# Reshaping an antibody interface with thioredoxin

The starting design was an antibody Fv, a heavy chain (HC) paired with a light chain (LC), set against bacterial thioredoxin. Every structure and binding outcome here was predicted by computation, and none was measured.

Target: MAAQITDATFEASVLKSAIPVLIDFWAPWCGPCRAMGPVIDELAAEYEGKVLIVKMNVDDNPATPSKYGIRAIPTLILFKNGEVVEQVTGAVSKSSIKDMIAQKALG

Starting design: VH: QVQLQQPGAELVKPGASVKLSCKASGYTSTEYEEHWVKQRPGRGLEWIGRIIAETGKAKYNEKFKSKATLTVDKPSSTAYMQLSSLTSEDSAVYYCARAEFDDDGGFRYWGQGTTLTVSS VL: QAVVTQESALTTSPGETVTLTCRSSTGDGADENYANWVQEKPDHLFTGLIGGATIRLPGVPARFSGSLIGDKAALTITGAQTEDEAIYFCALRLIGPVVFGGGTKLTVL

In silico complex, binder last:
Amino acid sequence: MAAQITDATFEASVLKSAIPVLIDFWAPWCGPCRAMGPVIDELAAEYEGKVLIVKMNVDDNPATPSKYGIRAIPTLILFKNGEVVEQVTGAVSKSSIKDMIAQKALG
Amino acid sequence: QVQLQQPGAELVKPGASVKLSCKASGYTSTEYEEHWVKQRPGRGLEWIGRIIAETGKAKYNEKFKSKATLTVDKPSSTAYMQLSSLTSEDSAVYYCARAEFDDDGGFRYWGQGTTLTVSS
Amino acid sequence: QAVVTQESALTTSPGETVTLTCRSSTGDGADENYANWVQEKPDHLFTGLIGGATIRLPGVPARFSGSLIGDKAALTITGAQTEDEAIYFCALRLIGPVVFGGGTKLTVL
Repeated sequence: MAAQITDATFEASVLKSAIPVLIDFWAPWCGPCRAMGPVIDELAAEYEGKVLIVKMNVDDNPATPSKYGIRAIPTLILFKNGEVVEQVTGAVSKSSIKDMIAQKALG
Repeated sequence: QVQLQQPGAELVKPGASVKLSCKASGYTSTEYEEHWVKQRPGRGLEWIGRIIAETGKAKYNEKFKSKATLTVDKPSSTAYMQLSSLTSEDSAVYYCARAEFDDDGGFRYWGQGTTLTVSS
Repeated sequence: QAVVTQESALTTSPGETVTLTCRSSTGDGADENYANWVQEKPDHLFTGLIGGATIRLPGVPARFSGSLIGDKAALTITGAQTEDEAIYFCALRLIGPVVFGGGTKLTVL
């Protein structure tokens, strides 16, 4: 299961991470977000140790979504060395996410 | 079928507080939000805030953060909104509306509203 | 804070198809992705119609549909009936607040 992170843990977990980080911004009222959740969990297990894959509930954590201009969910943001290297709005397939990780985080 | 029951009217004095109730009957899970909405003649609908039944976590319209406090009592299936420091601007009809997570945020169920009159 | 704009009034006839629109002041279509539609009939009778811009809520007649058209959310009534005479509110579910439009008064003559 992908870990949940908060506004309070964002800097340590994401910005100061030694490995790339993929964040799934979601909310319980968002049907597409709930459908994508299991895909994110699978990827978190597949990339253990290579890419940190985590979730942030935007209803409980308003500061980080605001800082990154997130206006719609689901949104995925990929960080490398504390910098945004890709941002995708809307639900996407597992294969699309893997391609993004390969191209932008591990490549 | 879920029905949201609200008292029809409340009469209160300026400066007082009031606690408005919204009792669900029929069936409920906790996978929903209870929203509160203010309606004044000619001013449309104003969203006050919502509370997630499972967690009790509330979110407010900035305009109402110092005015409204939302709570939920899960055993009684009753949501509450307390309005404080009442003025004539608070005279309105107040609705509760339920959005279940499976309805993608749709406001499926509405109470009939409580008419709040703040006497001057 | 976004301002949500709807037609103030529309007139249709029984059997006609009518489309009501809803737009955020931001103008790029992003805010409309989680539009909700609500019907108010006389005596404060509110009923939810659409969630998530396109999802018809259980029990809502099939003639009601929600869609996204350009930078707007739309509610279409296919084959309007006299009982559809009502005020229709759009509510945009933003990250942060929910913002209601001013409502569209639909007259069915």

Numbering runs sequentially along each chain, without an antibody numbering scheme. Binder residues carry HC or LC, and all others belong to the target.

The Fv sat mostly on target loops. HC F101 lay against P28 and W29, with LC Y34 and LC R93 also resting on that tryptophan. HC R50 and HC K59 formed salt bridges with D59, and HC K57 with D60. On the light-chain side, LC D28 and LC D31 paired with R71, while LC I95 nestled against V58 and I70.

## Mutant 1

Following HC F107→M, predicted binding to the target was essentially unaltered. Neither side chain made lasting contact from this CDR-H3 position, which may explain the indifference, although LC I95 slipped off I70. The starting design remained the parent sequence.

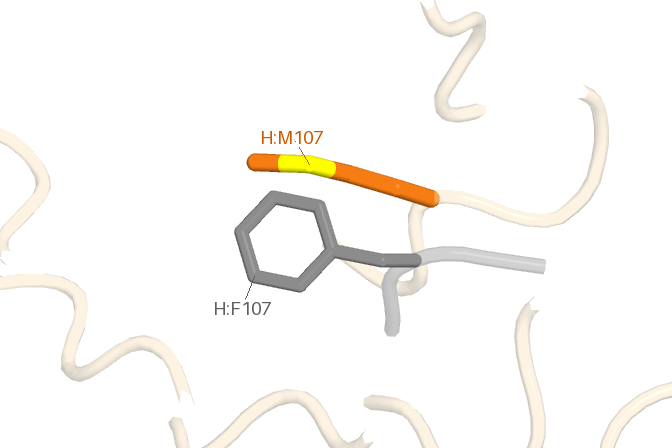
HC F107→M has no target residue near enough to draw; close-ups show old side chains in gray, new ones in orange and target residues in blue. In every panel, a dashed line is a polar contact in that particular model; a bond that most other predictions lack is treated as absent in the text.

## Mutant 2

After HC D102→E, LC D31→V and LC N33→L, the binder likely bound as before. Either acid at HC 102 only grazed R34. In CDR-L1, valine gave up the salt bridge to R71 and leucine lost a faint touch on A72. That bridge seemed dispensable here, perhaps because LC D28 also paired with R71. Nothing was kept.

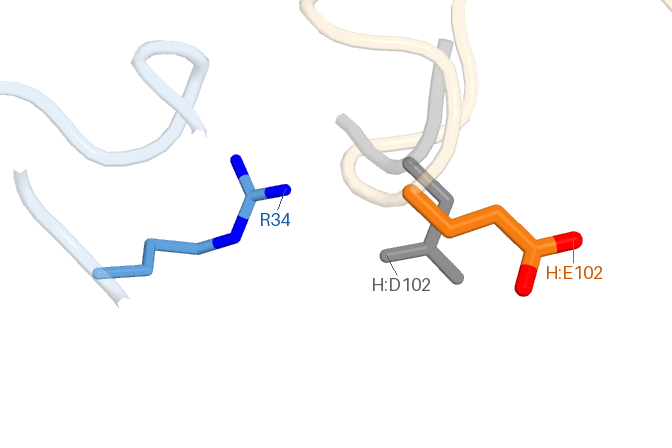
HC D102→E beside target R34.

## Mutant 3

Here's what HC F101→Y did to this binder: it raised predicted affinity. The tyrosine held the same CDR-H3 perch on P28 and W29, added packing against R34, and hydrogen-bonded to R34 through its own backbone. That bond did not use the new hydroxyl, so the benefit may have come from a reseated loop. Elsewhere, HC K59 gained a hydrogen bond to the D59 backbone and HC D104 lost one to the G31 backbone. This became the parent sequence.

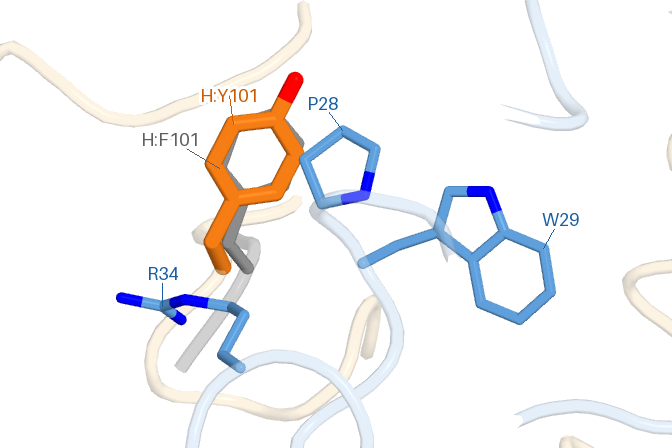
HC F101→Y with target P28, W29 and R34.

## Mutant 4

With HC D102→E alone, the modelled interaction was undisturbed. Glutamate offered the same charge with a longer reach, yet it still only skimmed R34 from CDR-H3. The replacement was set aside.

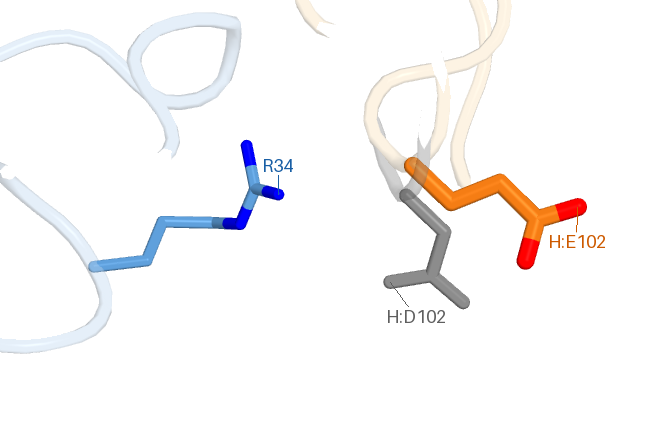
HC D102→E next to target R34.

## Mutant 5

As a variant of the parent sequence, the mutant with HC D102→E, LC I55→L and LC I95→M was predicted to be a stronger binder. In CDR-L3, isoleucine had by now been touching V58, I70 and R71, and the flexible methionine extended that footprint to A72 and I73.

Broader coverage of this largely nonpolar patch was a plausible cause, since HC E102 remained marginal and LC 55 stayed off the target. No mutant isolated the methionine, however. All three replacements were carried forward.

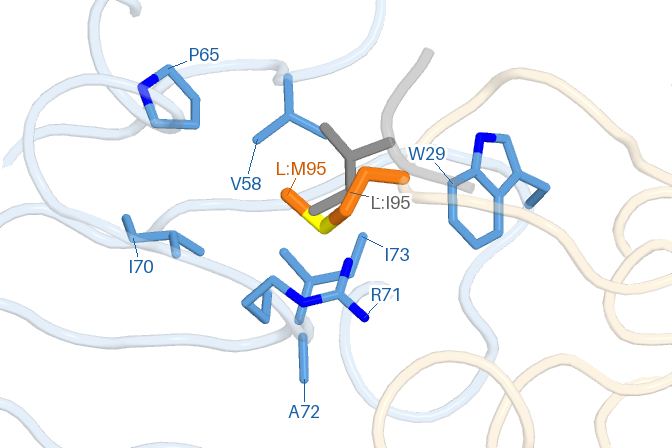
LC I95→M among target W29, V58, P65 and I70 to I73.

## Mutant 6

Following HC Y101→E, HC D104→I and LC D28→N, predicted binding was sharply reduced. No reliable bound arrangement emerged, so there were no new contacts to read. The replacements put a charge where a ring had covered P28 and W29, made a peripheral CDR-H3 residue hydrophobic, and neutralized a partner of R71. Any of these could have contributed, and the parent sequence stood.

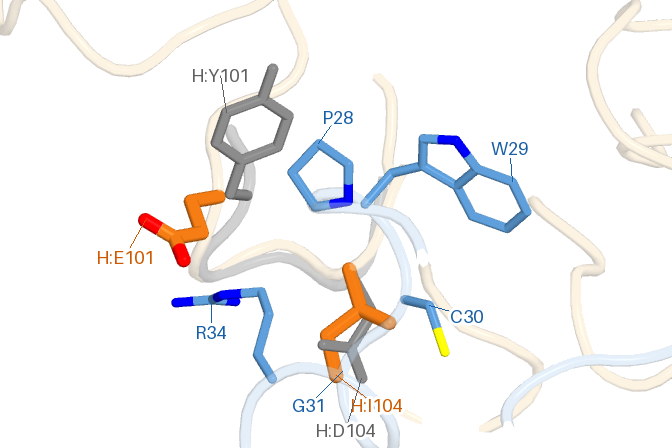
HC D104→I and HC Y101→E, laid onto the earlier design's pose, with target P28 to G31 and R34.

## Mutant 7

After HC R50→V, LC T26→N and LC G96→K, the binder likely bound far more loosely. Valine could not replace the CDR-H2 arginine's salt bridge to D59, and HC K59 lost its bridge too. Asparagine barely reached R71, which threonine had packed against and hydrogen-bonded, while the new lysine brought positive charge close to it. Charge matching apparently suffered on both sides of the site, despite fresh packing by LC L94. The mutant was dropped.

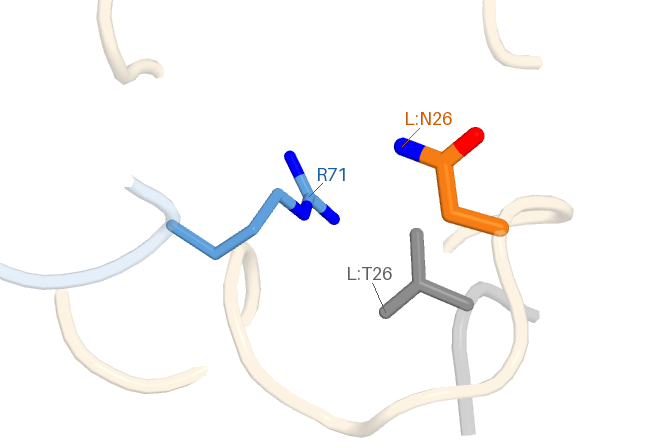
LC T26→N beside target R71.

## Mutant 8

Here's what LC R93→S did to this binder: it lowered predicted affinity. The long CDR-L3 arginine had lain against W29, whereas serine scarcely reached it. Arginine suits a tryptophan neighbor because its flat, charged tip can stack on the ring, though that geometry was only an inference here. Hydrogen bonds from HC K59 to D59 and LC T26 to R71 also vanished, and new packing elsewhere did not compensate. The arginine stayed.

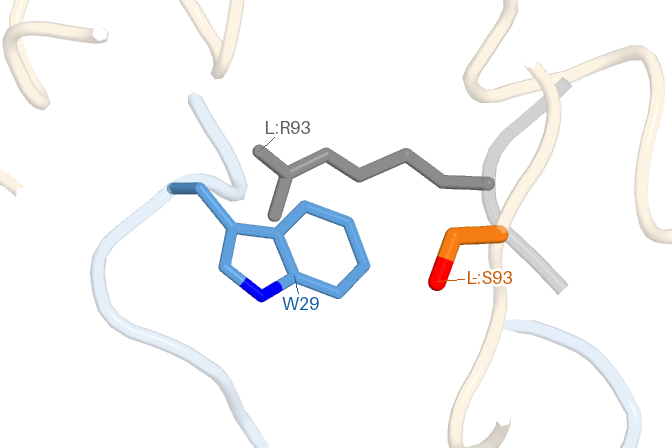
LC R93→S beside target W29.

## Mutant 9

Due to HC R50→E, LC Y34→D and LC G96→V, the modelled interaction was severely undermined. The complex could not be placed with confidence. Judging from the parent sequence, glutamate would have faced the like-charged D59, aspartate would have replaced a ring packed on W29 and I73, and valine would have added bulk near W29 and D59. Their shares of the damage could not be separated, and none was retained.

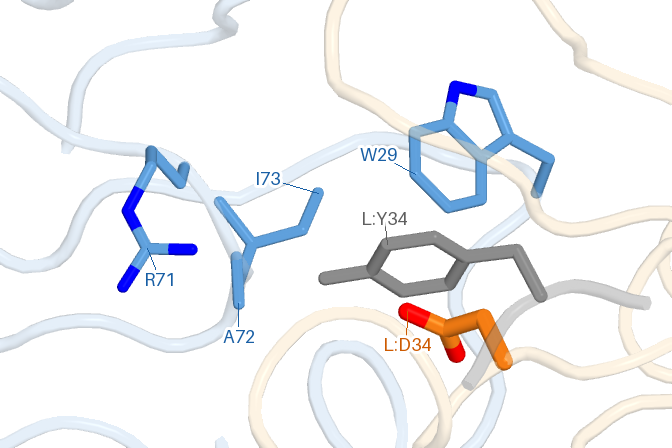
LC Y34→D with target W29, R71, A72 and I73.

## Mutant 10

As a variant of the parent sequence, the mutant with HC K59→Y, LC R93→M and LC M95→F was predicted to be a weaker binder. Tyrosine still leaned on D59 and hydrogen-bonded to D60, but could not form lysine's salt bridge. Methionine preserved packing on W29, and the rigid phenylalanine covered the old patch except for A72. With so much packing intact, the loss of positive charge near the target's aspartates was one possible explanation. The parent sequence was unchanged.

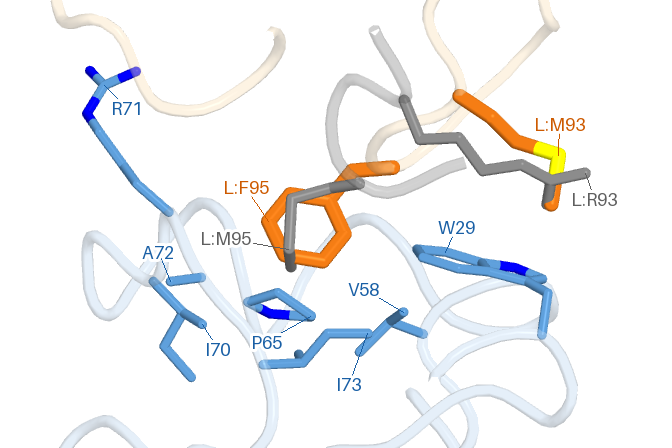
LC M95→F and LC R93→M with target W29, V58, P65 and I70 to I73.

## Mutant 11

Following HC K59→R, HC Y101→T and LC Y34→F, predicted binding was about the same. Arginine reproduced lysine's contacts with D59. Threonine surrendered the packing on P28 and W29 but kept the backbone hydrogen bond to R34. Phenylalanine lost the hydrogen bond to the I73 backbone while adding contact with C30, and HC R50 gained a bridge to D60. Gains may have offset losses, but neither tyrosine was indispensable in this combination. The mutant was not adopted.

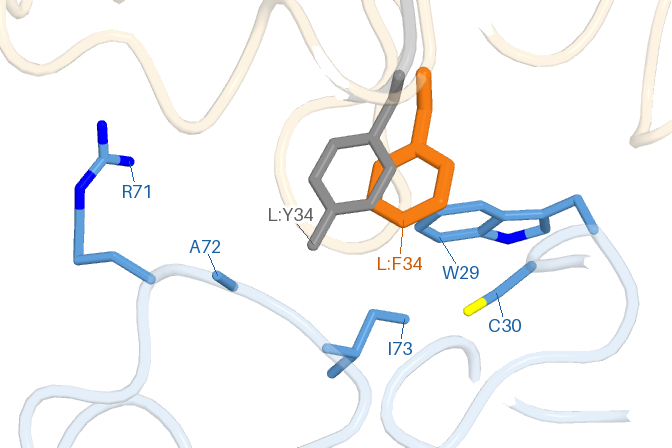
LC Y34→F with target W29, C30, R71, A72 and I73.

## Mutant 12

After LC G96→I, the binder likely bound as before. Glycine had brushed W29 and D59, while isoleucine made no stable contact. Around it, LC T26 and LC D31 let go of R71, LC L94 packed against it, and new salt bridges joined HC R50 to D60 and LC R93 to D59. The rearrangement looked like an even trade, and glycine stayed.

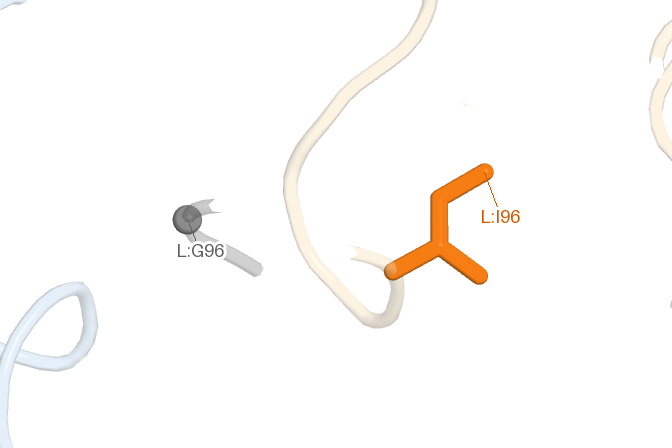
LC G96→I, with the old binder laid onto the new pose and no target residue close enough to draw.

## Mutant 13

Here's what HC K57→R, HC E102→Y and LC D31→Q did to this binder: they lowered predicted affinity. Arginine maintained the bridge to D60, and tyrosine was as peripheral to R34 as glutamate. Glutamine lost the bridge to R71, but so had valine in mutant 2, without a net penalty. LC M95 also left I73, and HC K59 stopped packing on D59. The contacts offered no clear culprit, and the mutant was discarded.

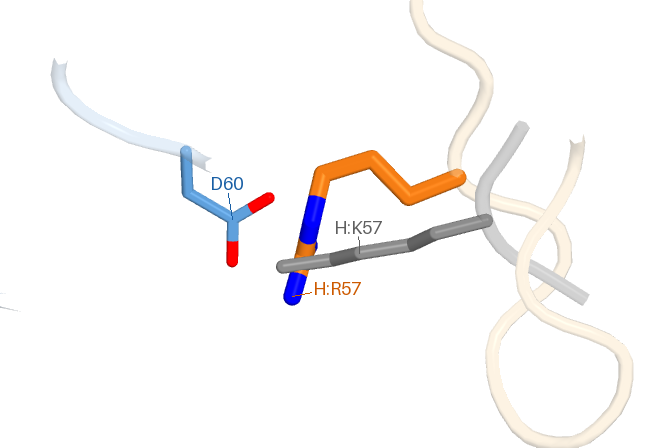
HC K57→R beside target D60.

## Mutant 14

Due to HC R50→Y, HC K57→D and HC D104→G, the modelled interaction was undermined. Tyrosine offered D59 a hydrogen bond in place of a salt bridge, aspartate abandoned D60, and glycine shed only glancing contacts. HC K59 switched its bridge to D60 and LC R93 picked up D59, but a less positive CDR-H2 probably suited this acidic loop poorly. The parent sequence was kept.

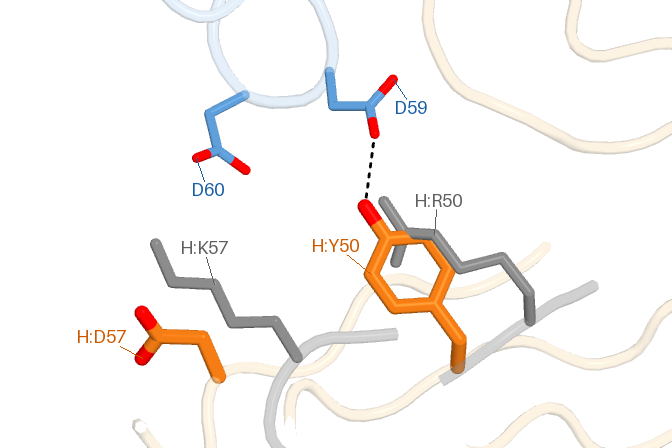
HC R50→Y and HC K57→D facing target D59 and D60.

## Mutant 15

As a variant of the parent sequence, the mutant with HC G105→T, LC T26→R and LC R93→Y was predicted to be a much weaker binder. Threonine packed on W29 where glycine had hardly touched, and tyrosine kept contact with the same ring. However, LC R26 traded a hydrogen bond to R71 for like-charge proximity, and HC K59 lost its bridge to D59. Repulsion and the loss of LC R93 may both have mattered. None of the replacements was kept.

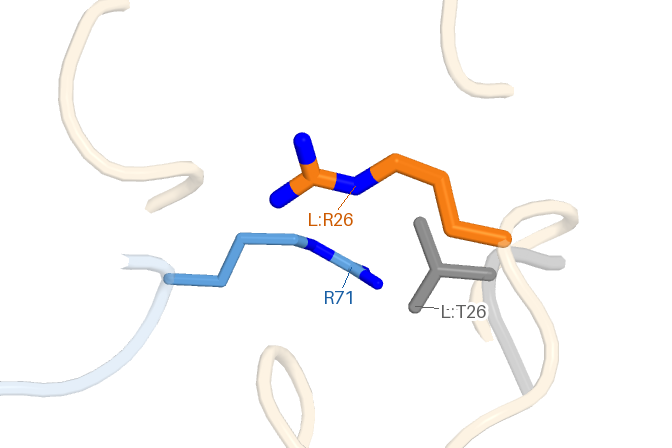
LC T26→R beside target R71.

## Mutant 16

Following HC E31→K, LC Y34→N and LC M95→I, predicted binding was enhanced. The CDR-H1 lysine, like the glutamate before it, had no lasting target contact. Asparagine gave up packing on I73 but still touched W29 and hydrogen-bonded to the I73 backbone. The restored isoleucine now matched methionine's whole footprint and added a backbone-to-backbone hydrogen bond with R71.

HC D104 settled against G31 and LC A30 against T89, while HC K59 released D59. The smaller residue at LC 34 may have let the light chain sit closer, though no replacement was tested alone. All three were kept.

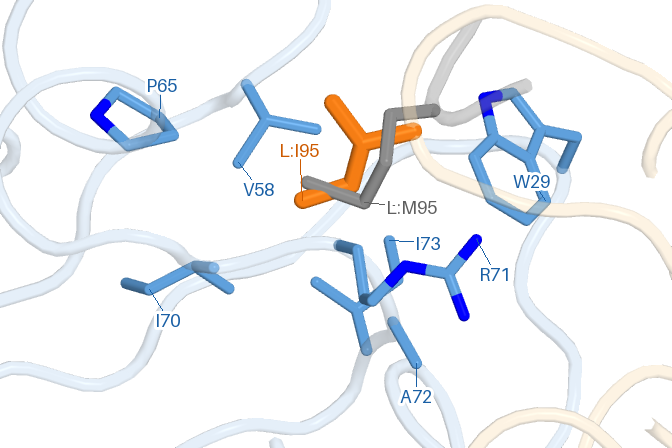
LC M95→I among target W29, V58, P65 and I70 to I73.

## The resulting design

Mutant 16 was the best design overall, with a confidently modelled interface and far better predicted binding than the start. It carried HC E31→K, HC F101→Y, HC D102→E, LC Y34→N and LC I55→L, with LC 95 back at isoleucine.

Final design: VH: QVQLQQPGAELVKPGASVKLSCKASGYTSTKYEEHWVKQRPGRGLEWIGRIIAETGKAKYNEKFKSKATLTVDKPSSTAYMQLSSLTSEDSAVYYCARAEYEDDGGFRYWGQGTTLTVSS VL: QAVVTQESALTTSPGETVTLTCRSSTGDGADENNANWVQEKPDHLFTGLIGGATLRLPGVPARFSGSLIGDKAALTITGAQTEDEAIYFCALRLIGPVVFGGGTKLTVL

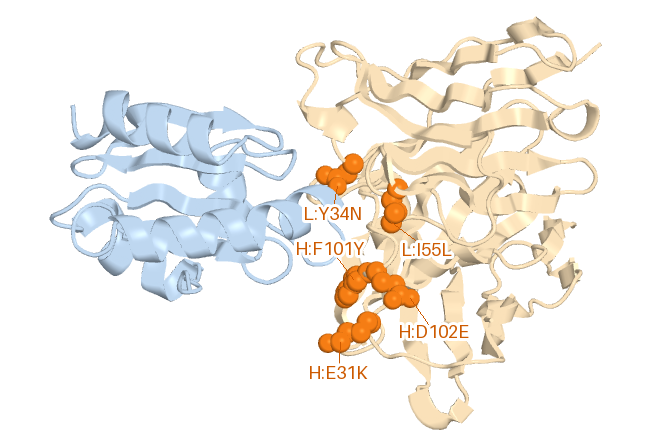
The whole final complex, with the target in pale blue, the binder in pale orange and side chains that differ from the start as orange spheres.

## What thioredoxin wants from a binder

The predictions favored surrounding W29. Tyrosine at HC 101 beat phenylalanine on its own, although threonine was tolerated in one combination. Arginine was preferred at LC 93, where every mutant replacing it fared worse, even when packing survived. Asparagine at LC 34 could both touch W29 and bond to the I73 backbone, so no ring was required there.

They also favored a nonpolar, aliphatic side chain at LC 95, spanning V58 and I70 to I73, and positive residues at HC 50 and HC 57 facing D59 and D60. The bridge from HC K59 was dispensable in the final design. Around R71, the best design kept a small polar residue at LC 26 and an acid at LC 31, though that acid was not always needed.

The changes to avoid, inferred from combined replacements, were removing the HC 50 arginine, bringing positive charge close to R71, and placing acids at HC 101 or LC 34 beside W29.